# Minibinder variants against pyruvate synthase

The target was pyruvate synthase, possibly a single domain of it.

Target sequence: MFTIRIHGRAGQGCHKAAKIIGRAAFLSGYYVQDSVVYGPERRGAPVESFVRIDNKPITERGFIINPDFILIFDDSLEYKTILQDCSESMLIINTKMPKKKFQKFVKSISVIDANDLSKEILGETLPNTMMLGALVKKFNKLSLKVIEKAIDIEIGELKTENKEALHQGYKKVR

Starting binder: RFIYLYLKVKLVDKNGEVVGPVWEENYYVPYENKEEIIASHYEDVDDEDIFVEIEVDYEEFDPDDF

Co-folded model of the target and the binder:
Amino acid sequence: MFTIRIHGRAGQGCHKAAKIIGRAAFLSGYYVQDSVVYGPERRGAPVESFVRIDNKPITERGFIINPDFILIFDDSLEYKTILQDCSESMLIINTKMPKKKFQKFVKSISVIDANDLSKEILGETLPNTMMLGALVKKFNKLSLKVIEKAIDIEIGELKTENKEALHQGYKKVR
Amino acid sequence: RFIYLYLKVKLVDKNGEVVGPVWEENYYVPYENKEEIIASHYEDVDDEDIFVEIEVDYEEFDPDDF
């Protein structure tokens, strides 16, 4: 089983990102489950989404405690708490901070500034598809092409712009 | 046939108040798995004062979309 946990705030596209990954993994021949969890407060509140990918049917549900990948869409989140006891997870974080800021929490760190460039491409600060491009660079079981197909299905507007954001995320992640 | 199964799952008390986080889940599964997946959520609740509310929807896959 391969697992992804995504952290963001309401409006940053965390659930949509999980659905795009899930669709792409299904189109690639995997068994897939995606989910989102939230409390009663939605506006600006922390949101978590999850993707489980396997070669066999998935029977697990709920929180992913120690995922293979952690994606953090907003560096104002409590990332110290998010990363606690996840030292073997691969971190991809939307931040201008240097990698060294995260070294005491996880062994594998990738950074990308998905705010300024996504605003330029999409006309709004929406980091989700750029963060997916960063994921595809680091997770070689899904291609950019299959994610583009998933974008065509899951995103209603600005498909071309979201595909450009995807490709820039792939190119720019450090 | 395969479906994209959507569940929105809430735990509520005897007054209908939500007593925890809300889950939205999606499954890419054969249609025959739908009832088993739904039923499993009720088996996880072991408190007589807590009830499960599930909103269910699904869409069928067109085989030609592959």
């Amino acid at each position: 089983m391969f697992t992804i946990r995504i952290h963001g705030r309401a409006g940053q596209g965390c659930h949509k990102a999980a659905k795009i990954i899930g669709r792409a993994a299904f189109l690639s021949g995997y068994y897939v489950q995606d989910s989102v969890v939230y409390g009663p407060e939605r506006r600006g509140a922390p949101v978590e989404s999850f993707v489980r990918i396997d070669n066999k049917p998935i029977t697990e549900r709920g929180f992913i405690i120690n995922p293979d990948f952690i994606l953090i869409f907003d560096d104002s989140l409590e990332y110290k708490t998010i990363l606690q006891d996840c030292s073997e997870s691969m971190l991809i974080i939307n931040t201008k901070m240097p990698k060294k800021k995260f070294q005491k929490f996880v062994k594998s760190i990738s950074v990308i500034d998905a705010n300024d460039l996504s605003k330029e491409i999409l006309g709004e600060t929406l980091p989700n598809t750029m963060m997916l491009g960063a994921l595809v660079k680091k997770f070689n079981k899904l291609s950019l092409k299959v994610i583009e197909k998933a974008i065509d299905i899951e995103i209603g507007e600005l498909k071309t712009e979201n595909k450009e954001a995807l490709h820039q995320g792939y190119k720019k992640v450090r | 046939r395969f479906i994209y199964l959507y569940l929105k799952v809430k735990l509520v008390d005897k007054n209908g108040e939500v007593v925890g986080p809300v889950w939205e889940e999606n499954y890419y599964v054969p249609y025959e798995n739908k009832e088993e997946i739904i039923a499993s959520h009720y088996e996880d609740v072991d408190d007589e004062d807590i009830f499960v509310e599930i909103e269910v929807d699904y869409e069928e896959f067109d085989p030609d979309d592959f």

All structures and binding effects here were computed rather than measured, and they may be mistaken.

## The helix face around target Phe26

Swapping binder Phe61 to Ile was predicted to be advantageous. From its loop, the phenylalanine had lain against Arg23 and Phe26 on a target helix, whereas isoleucine touched only Phe26. A compact hydrophobic group may have fitted beside that ring more comfortably, although the contacts alone did not explain the gain. This mutant became the working design.

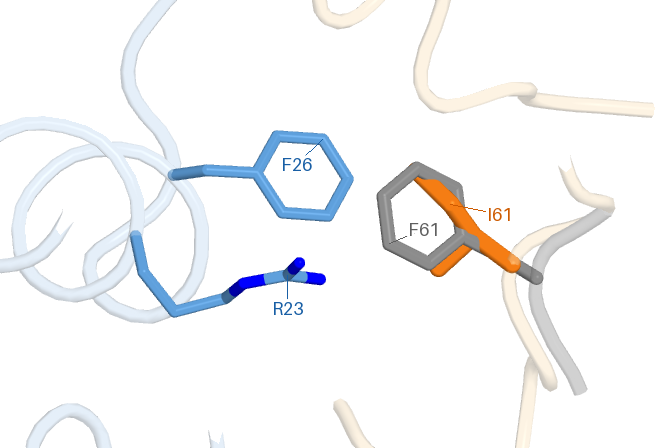
Phe61 to Ile beside target Arg23 and Phe26, with the old side chain gray, the new one orange and target residues blue. The close-ups each come from a single predicted structure, whose polar contacts are dashed; the discussion ignores those that don't recur across predictions.

With Tyr28 to Glu, the modelled interaction got weaker. The tyrosine, on the binder's second strand, had covered target Gly22, Arg23, Phe26 and Val32 and hydrogen-bonded to Arg23. Glutamate retained only Phe26 and brought its negative charge near target Asp34. Binder Tyr4 picked up contacts with Arg23, apparently too little to replace the ring, and Tyr28 stayed.

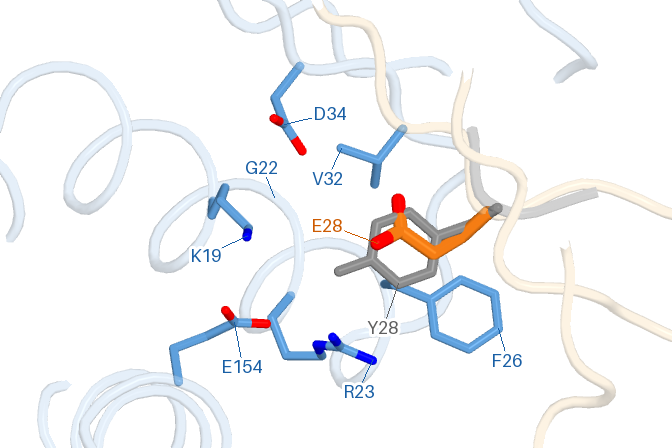
Tyr28 to Glu, with target Gly22, Arg23, Phe26, Val32 and Asp34.

## The paired strands and target Arg61

Tyr27 to Phe was predicted to be tolerated, with no clear change. Both rings rested against target Gln33, and the phenylalanine also reached target Arg61. The hydroxyl seemed dispensable at this strand position, but removing it offered no benefit, so the working design kept tyrosine.

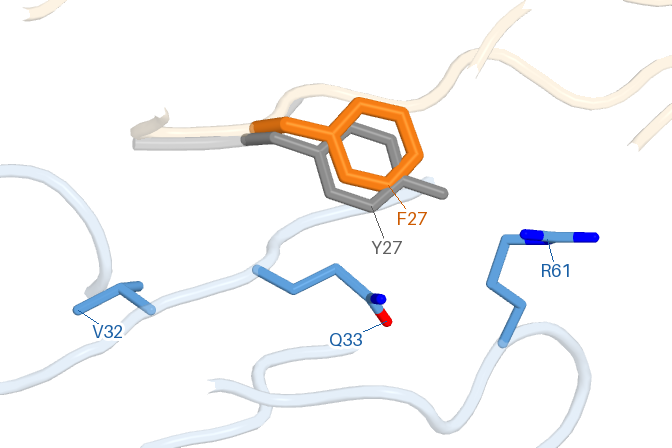
Tyr27 to Phe near target Val32, Gln33 and Arg61.

The mutant combining Val22 to Leu and Glu24 to Ile was expected to bind about as well as the working design. These residues belonged to the binder strand that paired with a target strand, and their backbone hydrogen bonds, to target Tyr38 and Val36 respectively, survived. Ile24 gave up the glutamate's contact with target His15 and its hydrogen bond to Tyr38, yet still leaned on Val36 and Tyr38. The preserved backbone pairing probably cushioned the changes. Neither swap was kept.

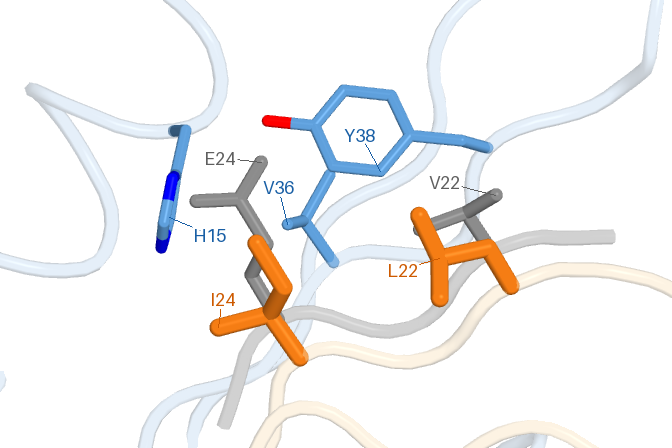
Glu24 to Ile and Val22 to Leu, with target His15, Val36 and Tyr38.

Val22 to Ile together with His41 to Tyr was predicted to bind more tightly. Ile22 held the same backbone bond and side-chain contact with target Tyr38, while Tyr41, on the binder's helix, met target Arg61 as histidine had. Elsewhere, binder Tyr4 settled against target Asp34, and binder Glu25 and Tyr27 formed hydrogen bonds to target Gly62 and Gln33. Isoleucine suits a strand and offers more hydrophobic surface than valine, but the two swaps could not be credited separately. Both entered the working design.

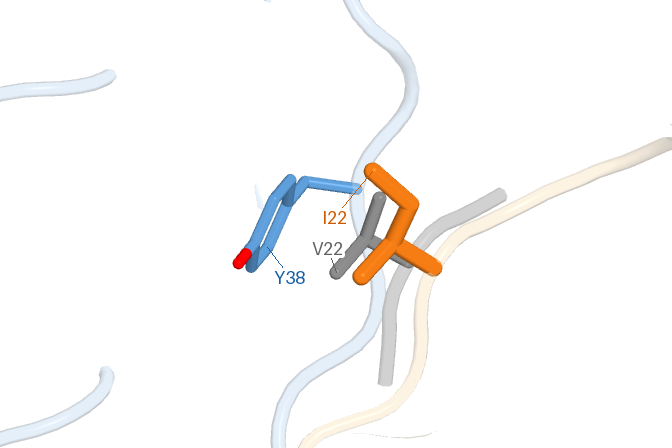
Val22 to Ile beside target Tyr38.

## Binder position 28 and the flanking contacts

Pairing Tyr28 to Glu with Tyr41 to His was predicted to be severely damaging. His41 still touched target Arg61, but Glu28 again kept only Phe26 of the tyrosine's patch and sat near the like charge of target Asp34. Binder Tyr4 also left Asp34 for target Arg23. Given its earlier result alone, the glutamate was the likelier cause, and the mutant was dropped.

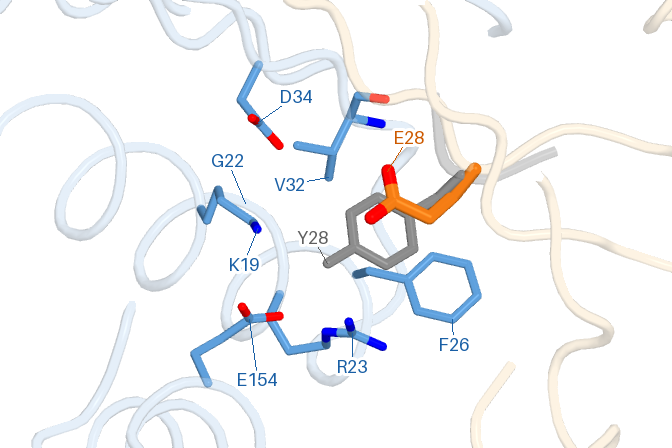
Tyr28 to Glu among target Gly22, Arg23, Phe26, Val32 and Asp34.

A mutant carrying Pro21 to Phe and Tyr28 to Arg was expected to be a much weaker binder. In the loop before the pairing strand, Phe21 kept proline's contact with target Val37 and added Phe63. Arg28 stayed beside target Phe26 but turned toward the backbone of Gly29 and Tyr30, abandoning Gly22 and Arg23. The new contacts presumably could not repay the loss of the ring, though replacing proline may have had its own cost. Neither swap was adopted.

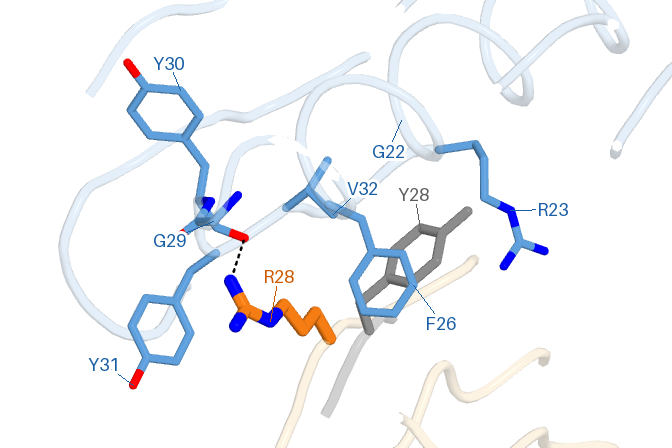
Tyr28 to Arg, with target Gly22, Arg23, Phe26, Gly29 and Tyr30.

The modelled interaction also got far weaker with Tyr28 to Glu plus Val29 to Ile. Binder position 29 made no lasting contact with the target in either form. Glu28 preserved the backbone hydrogen bond to target Val32, but lost most of the ring's contacts and approached target Asp34. Strand pairing alone seemed insufficient here, and the working design stood.

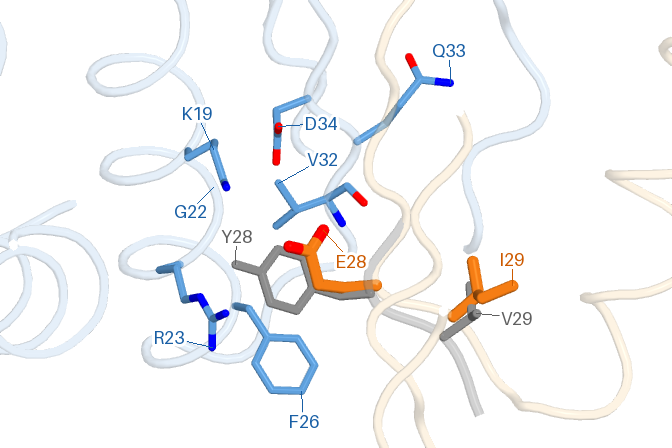
Tyr28 to Glu and Val29 to Ile near target Phe26, Val32, Gln33 and Asp34.

Phe2 to Thr with Tyr41 to His was predicted to be harmless, though no improvement. Thr2, on the binder's first strand, still reached target Phe26, and His41 remained against target Arg61. The hydrogen bonds from binder Glu25 to target Gly62 and from binder Tyr27 to target Gln33 disappeared without evident cost. Unless the swaps offset each other, neither large ring was essential. The mutant was not carried forward.

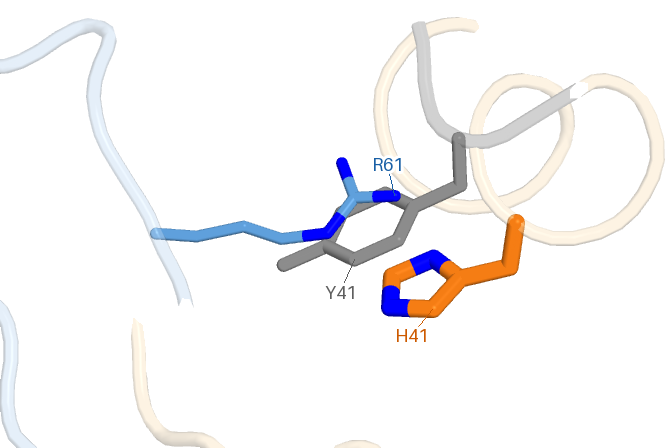
Tyr41 to His beside target Arg61.

Tyr28 to Asn combined with Tyr41 to Lys was predicted to bind much more weakly. Asparagine hydrogen-bonded to the backbone of target Tyr30 and Val32, but no longer covered Gly22 or Arg23. Lysine replaced a ring lying against target Arg61 with a nearby positive charge. Either the lost coverage or the repulsion could have been responsible, and both swaps were discarded.

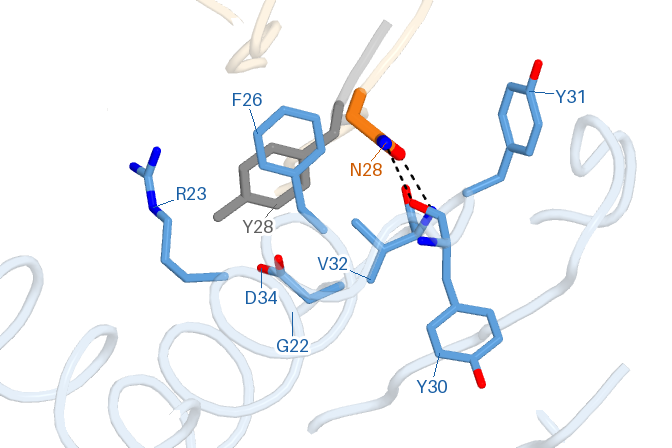
Tyr28 to Asn, with target Gly22, Arg23, Phe26, Tyr30 and Val32.

Making Tyr41 to Trp and Ile61 to Val together was predicted to be very harmful. Trp41 found no stable contact with the target, and the shorter Val61 merely grazed target Arg23 and Phe26. Binder Tyr28 also slipped off target Gly22. The interface appeared to loosen at two separate sites, so the blame could not be divided. Tyr41 and Ile61 stayed.

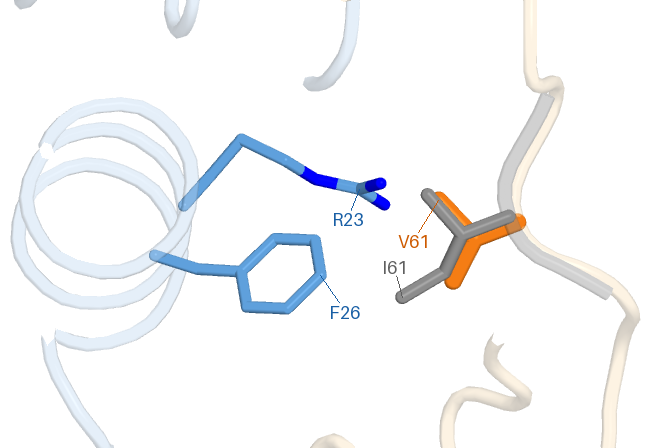
Ile61 to Val near target Arg23 and Phe26.

Tyr28 to Leu alongside Asp65 to His was expected to give a far weaker binder. Leucine still touched target Arg23, Phe26 and Val32, but missed Gly22 and lost the hydrogen bonds made at this position. In the binder's tail, His65 stayed against target Ile153 but lost a backbone hydrogen bond to target Lys149. Hydrophobicity without a broad ring may have been inadequate at 28, although the tail swap clouded that reading. Neither was retained.

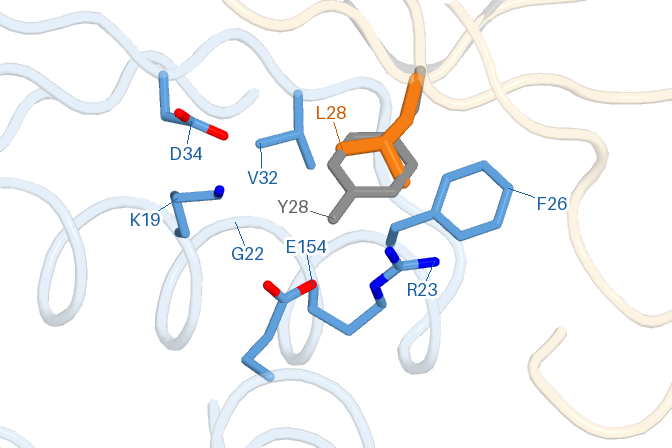
Tyr28 to Leu among target Gly22, Arg23, Phe26 and Val32.

For Tyr41 to Trp with Asp65 to Asn, the modelled interaction got much weaker. This time the tryptophan did lie against target Arg61, but Asn65 left target Lys149 and Ile153 and only brushed Leu27. Binder Tyr4 lost its hold on target Asp34 as well. New bonds from binder Glu25 and Tyr27 to Arg61 apparently did not compensate. The aspartate's charge may have helped position the tail, but that swap was not isolated, and the mutant was set aside.

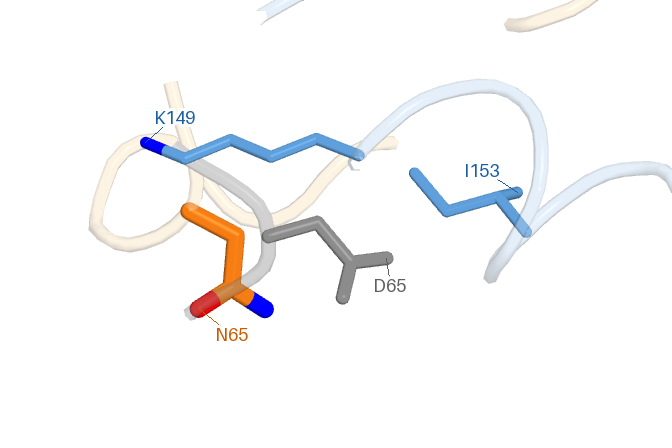
Asp65 to Asn, with target Lys149 and Ile153.

Tyr28 to Trp plus Asp44 to Gln was predicted to be tolerated, leaving binding about level. Tryptophan covered the same target patch as tyrosine, extended to Lys19 and hydrogen-bonded to Asp34. On the binder's helix, Gln44 gave up the salt bridge to target Arg61 and scarcely reached it. A broad aromatic ring thus appeared to suit position 28, though a gain there might have masked a loss at 44. The working design was unchanged.

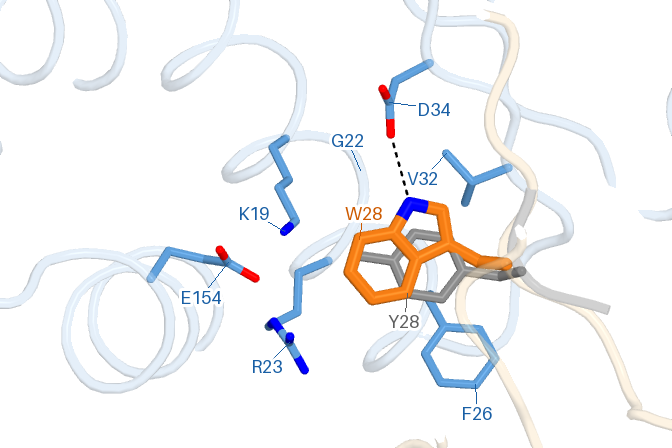
Tyr28 to Trp, with target Lys19, Gly22, Arg23, Phe26, Val32 and Asp34.

## Around target Asp34 and Arg23

The combination of Tyr4 to Phe and Ile22 to Val was predicted to be highly damaging. Lacking a hydroxyl, Phe4 on the binder's first strand could not hydrogen-bond to target Asp34 and only skimmed Arg23. The salt bridge from binder Glu59 to target Arg23 also vanished. Val22 kept the same contacts with target Tyr38, which made position 4 the more visible problem without excluding a cost from the smaller side chain. Both swaps were rejected.

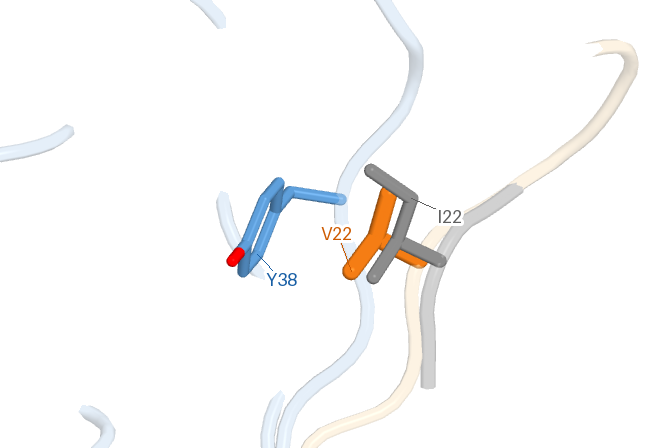
Ile22 to Val beside target Tyr38.

Tyr4 to Phe with Glu25 to Leu was predicted to bind more weakly. Phe4 again let go of target Asp34, and binder Glu59 again lost its salt bridge. Leu25, on the pairing strand, kept target Ser35 but lost the glutamate's contacts with Arg61 and Gly62. Since the Gly62 bond had already seemed expendable, suspicion fell on the missing Tyr4 hydroxyl, though it was never removed alone. The mutant was not kept.

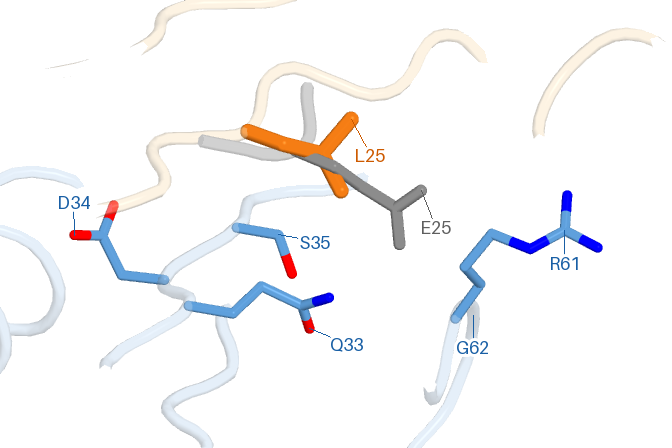
Glu25 to Leu, with target Ser35, Arg61 and Gly62.

Tyr28 to Glu, now made alone in the design carrying Ile22 and Tyr41, was predicted to be very harmful. Glutamate kept target Phe26 and the backbone bond to Val32, but uncovered Gly22 and Arg23, and binder Tyr4 again shifted from target Asp34 to Arg23. No close approach of like charges appeared this time, suggesting that losing the ring was costly in itself. Tyrosine remained.

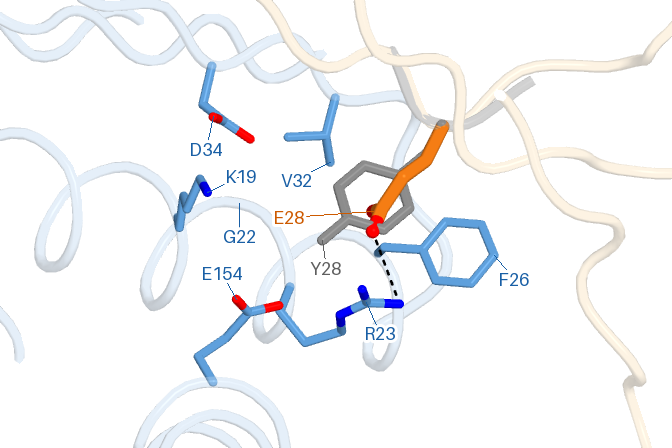
Tyr28 to Glu near target Gly22, Arg23, Phe26, Val32 and Asp34.

The mutant with Asn26 to Gly and Tyr41 to His was expected to be a stronger binder. Gly26 lost the asparagine's side-chain hydrogen bond to target Asp34 but kept the backbone pairing with it, while His41 still met target Arg61. Binder Tyr4 gained a contact with target Lys19. Glycine is usually unfavorable in a strand, but here it may have made room for Tyr4. His41 had brought no gain in earlier pairings, which pointed to the glycine without proving it. Both swaps joined the working design.

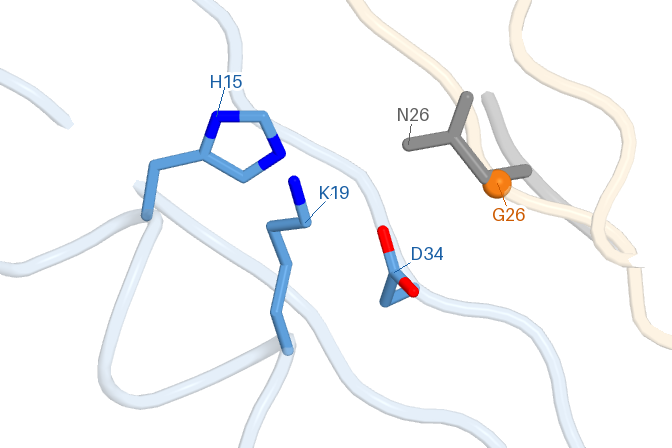
Asn26 to Gly, with target His15, Lys19 and Asp34.

With Tyr28 to Arg on its own, the modelled interaction got far weaker. Arginine touched target Arg23 and Phe26 and formed a salt bridge with target Glu154, but it left Gly22 uncovered and placed a positive charge beside Arg23. Binder Glu59 lost its salt bridge to Arg23, and binder Tyr4 lost target Lys19. The new ion pair seemed a poor trade for the aromatic cover, and the swap was not kept.

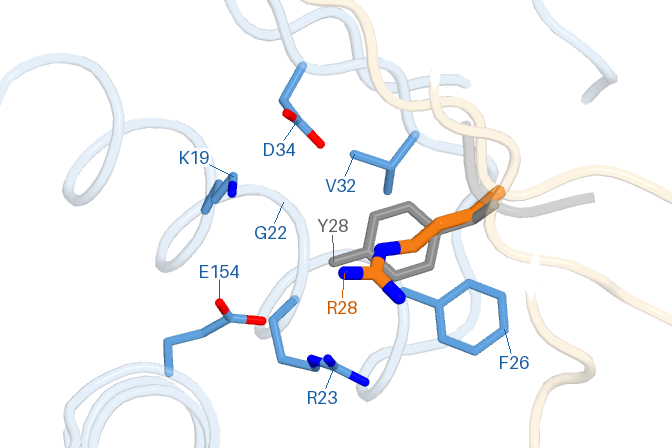
Tyr28 to Arg, with target Gly22, Arg23, Phe26 and Glu154.

## What the target wants from a binder

The best design overall carried Val22 to Ile, Asn26 to Gly and Phe61 to Ile, with position 41 back at its original histidine. It was predicted to bind much more tightly than the starting design, and its interface was modelled with confidence.

Final binder: RFIYLYLKVKLVDKNGEVVGPIWEEGYYVPYENKEEIIASHYEDVDDEDIFVEIEVDYEEIDPDDF

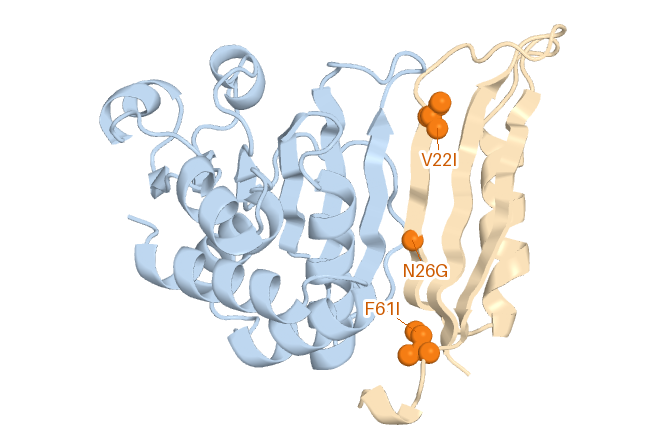
The whole final complex, with the target pale blue, the binder pale orange and side chains that differ from the start as orange spheres.

The predictions favored a binder strand paired through positions 22, 24 and 26 with target Tyr38, Val36 and Asp34. Isoleucine at 22 and glycine at 26 featured in the best design, although each arrived with a second swap. Binder Trp23 lay against target Ser35, Val37, Phe50, Gly62 and Phe63, but was never varied.

The clearest preference was for a broad aromatic ring at binder position 28, covering target Gly22, Arg23, Phe26 and Val32. Tyrosine served, and tryptophan appeared acceptable. Beside it, the models favored isoleucine over phenylalanine at binder 61, against target Phe26, and probably tyrosine at binder 4, bonded to target Asp34. Histidine or tyrosine suited binder 41, against target Arg61, and the binder's acidic Asp44 and Glu59 complemented target Arg61 and Arg23.

The predictions argued most firmly against glutamate or arginine at binder 28. Asparagine or leucine there, lysine or tryptophan at 41, valine at 61, phenylalanine at 4 and replacements of Asp65 also look best avoided, though that evidence came only from paired swaps.